# Changes to a nanobody directed at a Complex 1 LYR protein

The target was the Complex 1 LYR protein domain-containing protein from Agaricomycetes.

Target sequence: MVNPPSRQHILHLYGSTLRAAKSFSSYNFRNYFVQRTRENFRNMQAEQDPGKLSHAYNEAVKELAVLRRSAMVNQLYGGWRLAVEEQSEVRERGEN

Starting nanobody, numbered sequentially rather than by an antibody scheme: EVQLVESGGGLVQAGGSLRLSCVASGIGAGLDFMAWYRQPPGNERDWVATIIDDGTNYADSVKGRFTVSRDNAKNTLYLQMNSLEPEDTATYYCWDVEKDIWGQGTLVTVSS

Predicted structure:
């Protein structure tokens, strides 16, 4: 059984998630995740059912973990993957 | 390096009005996601209001009496407090949710 989160916990999670979203180097990904984060936390603040609120909070915690990994991979892997893709594109073509 | 400074507190009679200001300064200062909290004497801080983008939310105890707004040109967040009651006596704080920065607070005393 999970106790419902406090408002301050929710707002702190929100701040952490915004920091993670803002760490993306791509403007489009950064903008997307900031807007998604704002929407998610607006919905949580409107939720009056403690069970639904607790579920939404736990899902947001999971999403933060995924977002942090995605941001890290985007920085390392995006540069590393882009080099591999450029090598393939130059050699080939093809096509696409 | 962002700083928040509240002002506008003071002594006011019950039924009166008061407008609080929270000025944000420093590099990267913005007012996109802000909150007002208050700490009554001898009590913990209580949530008063949140402003997120164009939306506002209020605690039930202040709904209809308090209004949050902002002036982005002045980097200032406002709390308009009307129909004040003695129970509104508290130190009022603004909070930048994104940066986790609090102002120093401004005292509001509502006399009966």
């Amino acid at each position: 059984m999970v106790n419902p989160p406090s408002r301050q916990h929710i707002l702190h999670l929100y701040g952490s998630t915004l920091r993670a979203a803002k760490s993306f180097s791509s403007y489009n990904f950064r903008n997307y995740f900031v807007q998604r984060t704002r929407e998610n936390f607006r919905n949580m603040q409107a939720e009056q059912d403690p069970g639904k609120l607790s579920h939404a909070y736990n899902e947001a915690v999971k999403e933060l973990a995924v977002l942090r990994r995605s941001a890290m991979v985007n920085q390392l892997y995006g540069g590393w993957r882009l080099a591999v893709e450029e090598q393939s594109e130059v050699r080939e073509r093809g096509e696409n | 390096e962002v700083q928040l400074v509240e002002s506008g507190g003071g002594l006011v009679q019950a039924g009166g009005s008061l407008r609080l200001s929270c000025v944000a300064s420093g590099i990267g200062a913005g007012l996109d996601f802000m909150a007002w909290y208050r700490q009554p004497p001898g009590n913990e801080r209580d949530w008063v209001a949140t402003i997120i983008d164009d939306g506002t939310n209020y605690a039930d105890s202040v709904k209809g009496r308090f209004t949050v707004s902002r002036d982005n040109a002045k980097n200032t967040l406002y709390l308009q407090m009307n129909s004040l009651e003695p129970e509104d006596t508290a130190t009022y704080y603004c909070w930048d949710v994104e940066k986790d920065i609090w102002g120093q607070g401004t005292l509001v005393t509502v006399s009966s």

All structures were computed rather than measured, so every effect on binding is a prediction.

## CDR1 and its neighboring loops

The first mutant combined p.Phe33Ile in the binder's CDR1 with p.Asn57Asp in CDR2. Its parent, the starting nanobody, could not be placed reliably on the target, so the original contacts were unknown. Following these changes, the binder was predicted to bind about as strongly as before. Its placement remained uncertain, and neither change was kept.

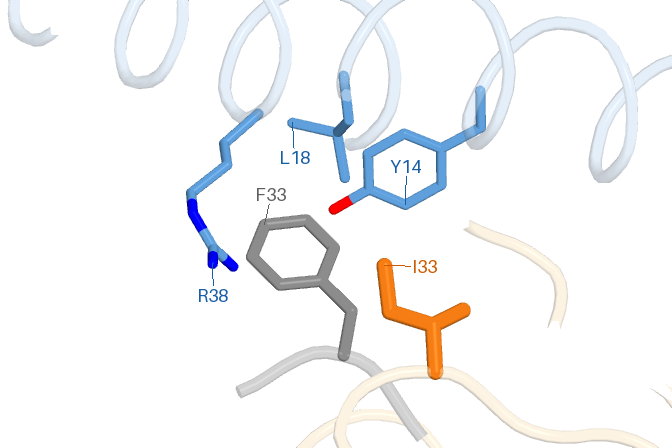
The p.Phe33Ile site near target Tyr14, Leu18 and Arg38, with the old side chain gray, the new one orange and target residues blue. Here and below, any dashes link polar atoms that lie close in one sampled model; a bond that most other predictions lack is treated as absent in the text.

The changes p.Phe33Met and p.Asp53Asn replaced a CDR1 ring and a CDR2 charge, neither with known partners. This mutant was expected to bind more weakly than the parent and was dropped. No dependable structure was available to explain why.

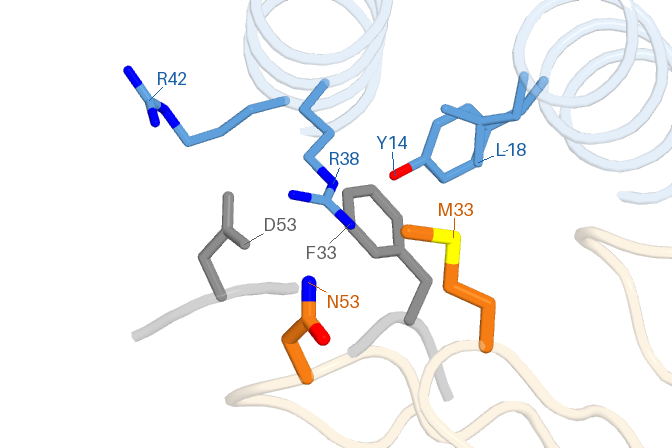
The p.Phe33Met and p.Asp53Asn sites with target Tyr14, Leu18, Arg38 and Arg42.

Alone, p.Phe33Lys put a flexible cation in place of the same ring. The computed verdict was an impaired binder, and Phe33 stayed. Contacts remained undefined, though lysine may have been a poor match for a target rich in basic residues.

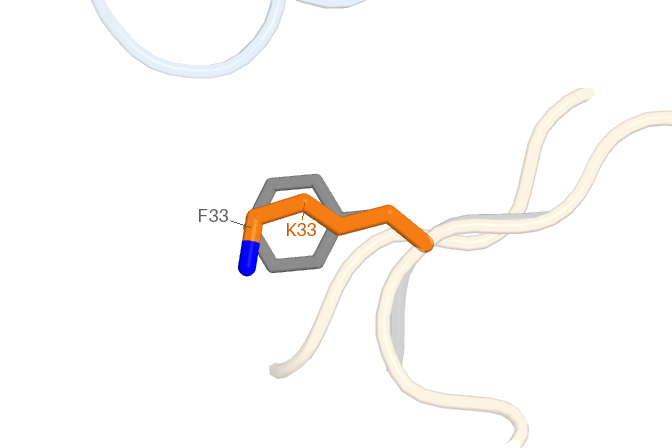
The p.Phe33Lys site, with the parent laid onto the new pose and no target residue near enough to draw.

Next, p.Phe33Leu was paired with p.Val97Ala in CDR3, shrinking two hydrophobic side chains of unknown role. The pair appeared to have essentially no effect on predicted binding. The binding mode was still unresolved, and the parent was retained.

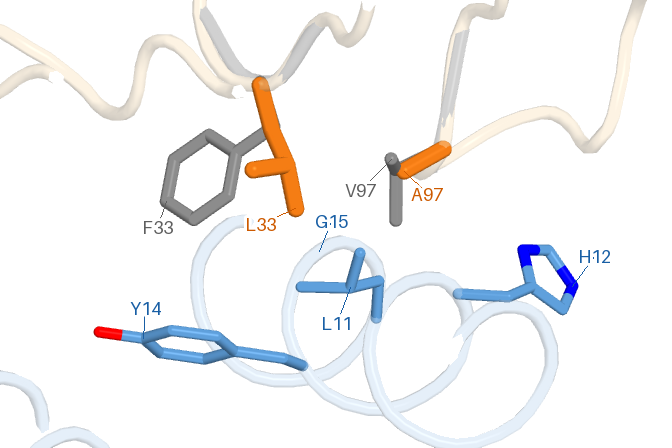
The p.Phe33Leu and p.Val97Ala sites with target Leu11, His12, Tyr14 and Gly15, the parent superposed on the new pose.

The changes p.Asp32Ser and p.Asp53Leu removed carboxylates from CDR1 and CDR2, again without assignable contacts. Their modeled effect was unfavorable for binding, and both were discarded. Losing negative charge may have mattered, but the mutant's placement was too uncertain to confirm this.

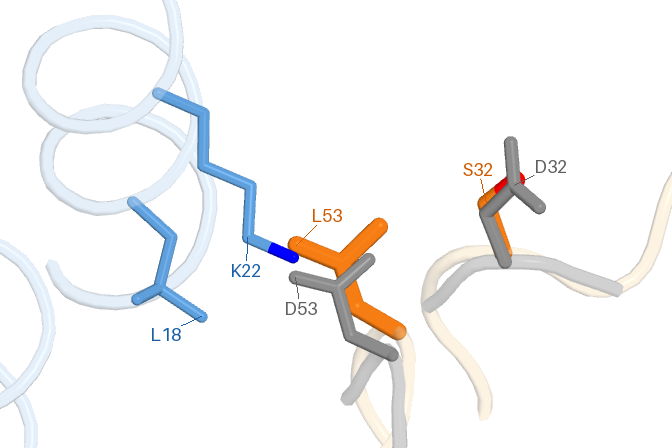
The p.Asp32Ser and p.Asp53Leu sites with target Leu18 and Lys22, the parent superposed on the new pose.

## The loops and the target helices

Another mutant of the starting nanobody carried p.Ile52Glu in CDR2 and p.Lys99Leu in CDR3, where neither old residue had established partners. Following these changes, predicted binding was stronger, and the mutant became the parent. The complex now had a credible arrangement: Glu52 hydrogen-bonded to and lay against target Tyr14, while Leu99 made a backbone hydrogen bond to target Arg19. Both changes made the binder more negative, which plausibly suited this basic surface, but their contributions could not be separated.

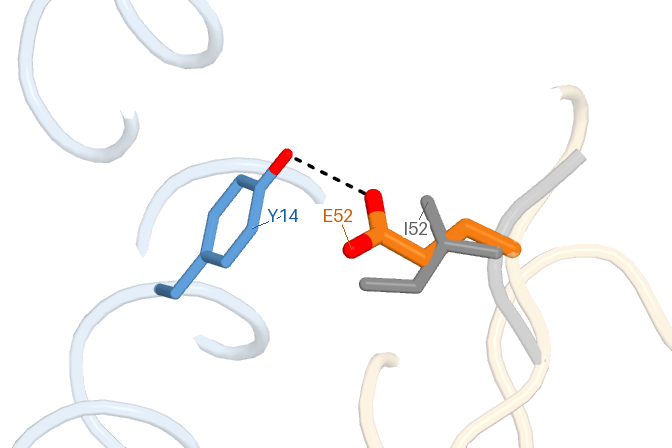
The p.Ile52Glu site with target Tyr14, the parent superposed on the new pose.

In CDR3, p.Val97Leu lengthened a side chain that rested against target Leu11. The mutant was expected to bind far more tightly than the parent, which it replaced. Leu97 touched the same residue, so no new partner explained the gain. Its extra carbon probably gave a closer hydrophobic fit.

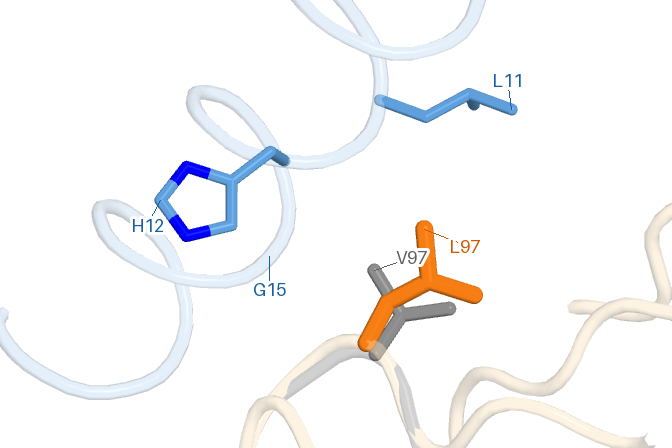
The p.Val97Leu site with target Leu11, His12 and Gly15.

The changes p.Gly30Thr and p.Asp53Glu came together. Gly30 in CDR1 had no persistent target contact, whereas Asp53 formed a salt bridge with target Arg38. The computed verdict was an improved binder, and both were carried forward. Thr30 likewise found no stable partner, but Glu53 bridged to both Lys22 and Arg38 of the target. Elsewhere, binder Asp100 stopped packing against target His12. Glutamate's longer reach was a plausible source of the gain, although it was not tested alone.

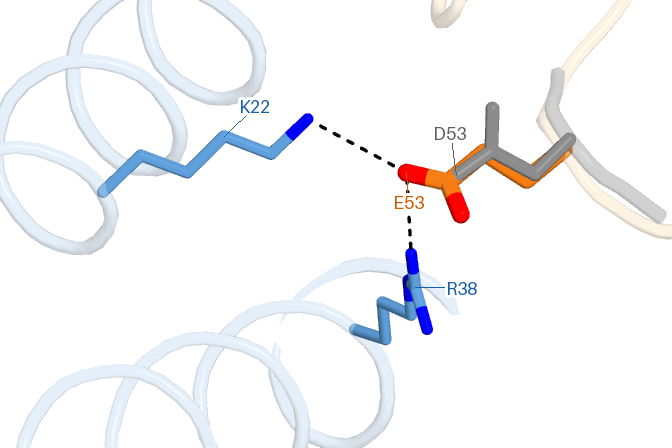
The p.Asp53Glu site with target Lys22 and Arg38.

## Around target Lys22, Arg38 and Arg42

The pair p.Asp54Gly and p.Glu98Phe altered CDR2 and CDR3. Asp54 had formed a salt bridge with target Arg42, while Glu98 lay against target Leu18 and Lys22 and paired with the lysine's charge. In the model, the changes appeared to impair binding severely, and the parent stood. Gly54 made no lasting contact, and Phe98 met target Leu18, Arg19 and Lys22 without a salt bridge. Binder Glu52 also lost the bridge to target Arg42 that it had in this parent. Broader packing apparently could not repay three lost ion pairs.

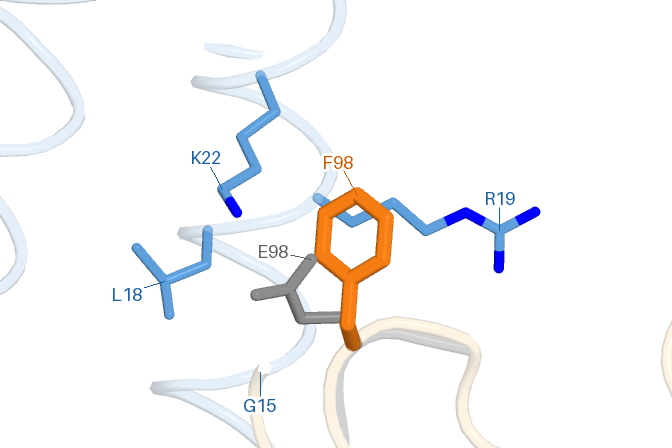
The p.Glu98Phe site with target Gly15, Leu18, Arg19 and Lys22.

The next mutant combined p.Glu52Asp and p.Leu99Arg. In the parent, Glu52 engaged target Tyr14 and Arg42, while Leu99 by now only grazed target Arg19. The predicted effect was unfavorable, and neither change was kept. Asp52 held no steady contact, Arg99 remained peripheral, and binder Glu53 lost its bridge to target Lys22. The shorter acid, the added positive charge or both could have been responsible.

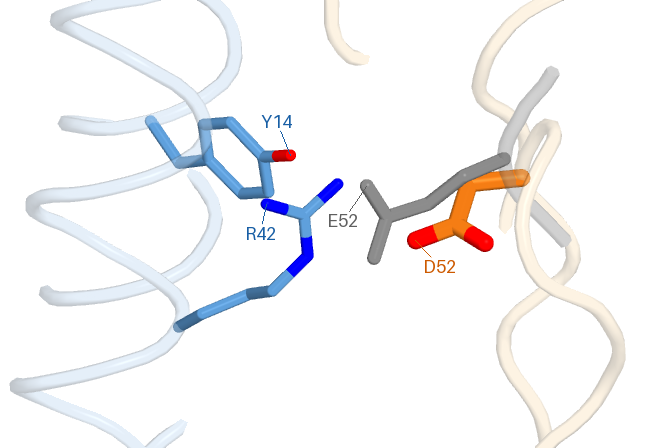
The p.Glu52Asp site with target Tyr14 and Arg42.

With p.Asp54Arg, the charge of a residue paired with target Arg42 was reversed. Following this change, the binder was predicted to bind more weakly, so Asp54 was retained. Arg54 sat close to the like charge of target Arg42. Binder Glu52 lost its packing on Tyr14 and its bridge to Arg42, and binder Glu53 its bridge to Lys22, suggesting that repulsion unsettled the neighboring loop residues.

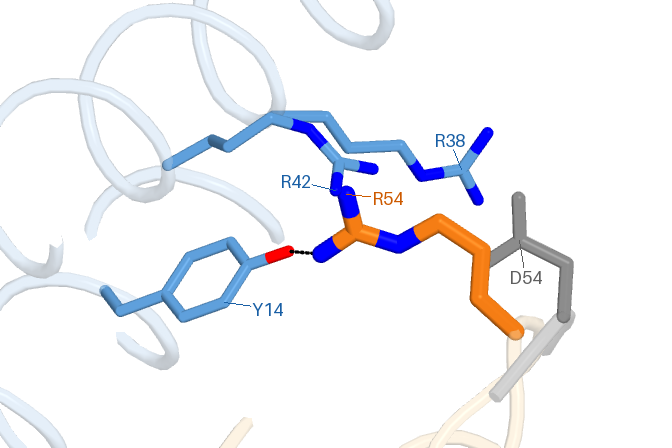
The p.Asp54Arg site with target Tyr14, Arg38 and Arg42.

## Along the target helix from Gln8 to Lys22

In CDR3, p.Trp95Tyr replaced an indole that lay across target Gln8, Leu11 and His12. The mutant was expected to bind far more weakly than the parent and was set aside. Tyr95 kept no regular contact, and binder Glu53 lost its bridge to target Lys22, as did binder Asp100 its hydrogen bond to target His12. Binder Trp47 gained packing against target Leu11, and Leu99 regained its backbone hydrogen bond to target Arg19, without compensating. A single ring was probably too small to cover this patch.

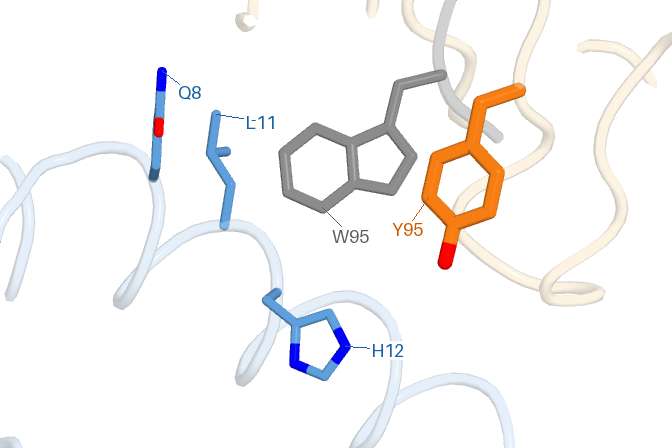
The p.Trp95Tyr site with target Gln8, Leu11 and His12.

The changes p.Asp32Ile and p.Glu98Tyr replaced two acids paired with target Lys22, of which Glu98 also touched target Leu18. The computed verdict was an impaired binder, leaving the parent in place. Ile32 packed against Lys22, and Tyr98 against Leu18, Arg19 and Lys22, but both salt bridges were gone, as was that between binder Glu52 and target Arg42. The lysine seemed better served by opposite charges than by neutral bulk.

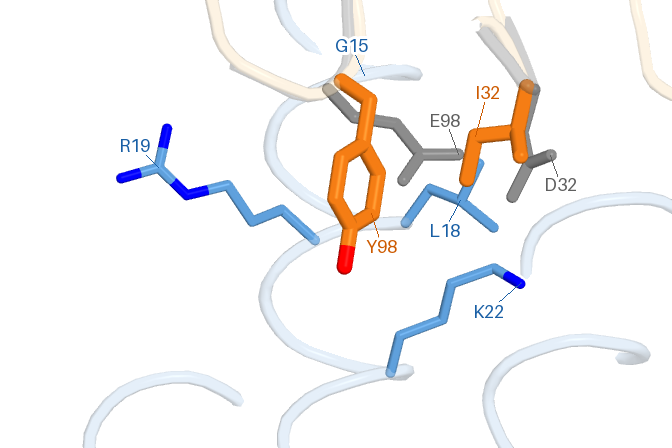
The p.Asp32Ile and p.Glu98Tyr sites with target Gly15, Leu18, Arg19 and Lys22.

The pair p.Leu97Phe and p.Leu99Ala altered one leucine resting on target Leu11 and another that just brushed target Arg19. Together they appeared to impair predicted binding greatly and were not adopted. The nanobody could no longer be positioned with confidence. A rigid ring at position 97 may have crowded the helix, but there were no reliable contacts to show this or to exclude a role for Ala99.

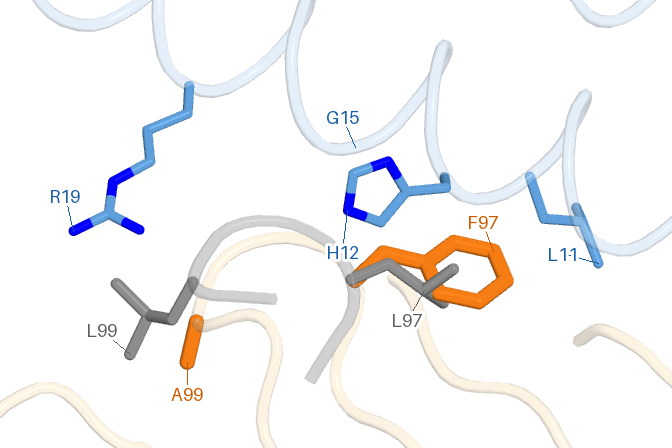
The p.Leu97Phe and p.Leu99Ala sites with target Leu11, His12, Gly15 and Arg19.

## Beside target Tyr14 and Arg42

On its own, p.Glu52Asp shortened the acid that contacted target Tyr14 and Arg42. The modeled effect was unfavorable, and Glu52 stayed. Asp52 scarcely reached Tyr14 and made no bridge to Arg42, while binder Glu53 lost its bridge to target Lys22. Added packing of binder Phe33 against target Leu11 and a backbone hydrogen bond between binder Leu99 and target Arg19 did not offset this. Because charge was conserved, reach was the likely cause.

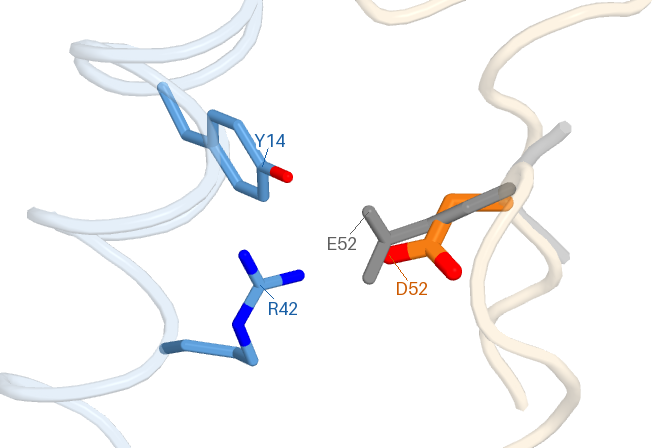
The p.Glu52Asp site with target Tyr14 and Arg42.

The same p.Glu52Asp change was then joined by p.Leu99Lys, at the residue that skimmed target Arg19. Following these changes, predicted binding was much weaker than the parent's, and both were rejected. Asp52 and Lys99 made only marginal contact with target Tyr14 and Arg19, respectively. Binder Glu53 gained packing against target Arg38 but lost its bridge to Lys22. Comparison with p.Glu52Asp alone suggested an added cost from lysine. Arginine at position 99 had brought no similarly large drop, however, so neither charge alone nor the contacts explained it.

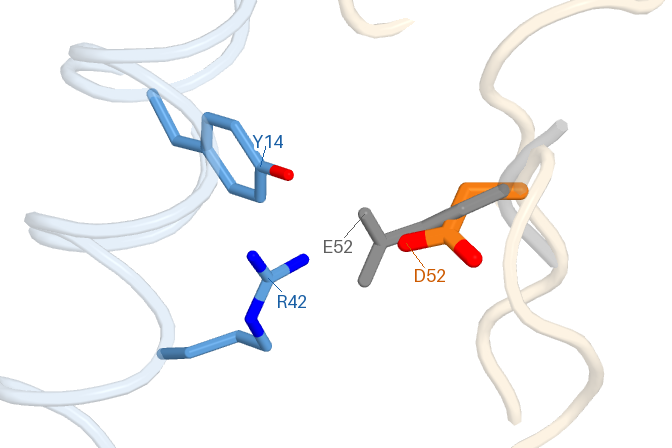
The p.Glu52Asp site in the double mutant, with target Tyr14 and Arg42.

## The whole interface

The best design carried p.Gly30Thr, p.Ile52Glu, p.Asp53Glu, p.Val97Leu and p.Lys99Leu. It had a confidently modeled interface and was predicted to bind far better than the starting nanobody.

Final sequence: EVQLVESGGGLVQAGGSLRLSCVASGIGATLDFMAWYRQPPGNERDWVATIEEDGTNYADSVKGRFTVSRDNAKNTLYLQMNSLEPEDTATYYCWDLELDIWGQGTLVTVSS

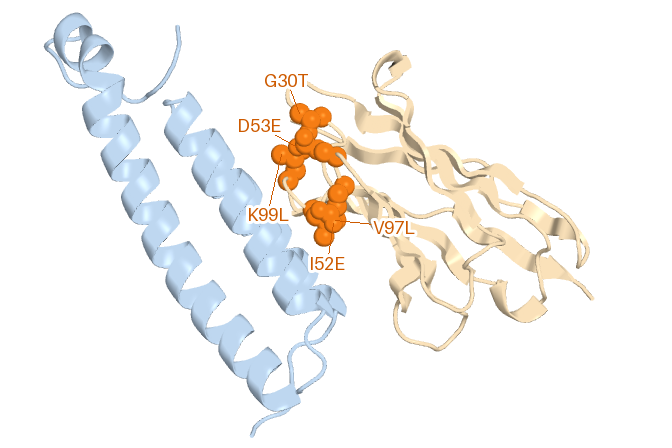
The final complex, with the target pale blue, the binder pale orange and side chains that differ from the start as orange spheres.

The predictions favored a binder that covered one target helix with aromatic and aliphatic side chains. Size seemed important at two binder positions: tryptophan at 95 spanned target Gln8, Leu11 and His12, and leucine at 97 suited Leu11 much better than valine. Binder Phe33 covered target Tyr14, Gly15 and Leu18. Among binder framework residues, which were never varied, Tyr37 and Trp102 met target Gln8, and Trp47 met target Arg7.

The predictions also favored acids long enough to reach the target's basic residues. Binder Asp32, Glu53 and Glu98 paired with Lys22, Glu53 also with Arg38, and Glu52 and Asp54 with Arg42, while Glu52 hydrogen-bonded to Tyr14 as well. Single changes argued against shortening Glu52, placing arginine at 54, reducing Trp95 to tyrosine and, in the starting nanobody, placing lysine at 33. Paired changes argued, less directly, against trading salt bridges for neutral packing, enlarging Leu97 to phenylalanine or returning lysine to position 99.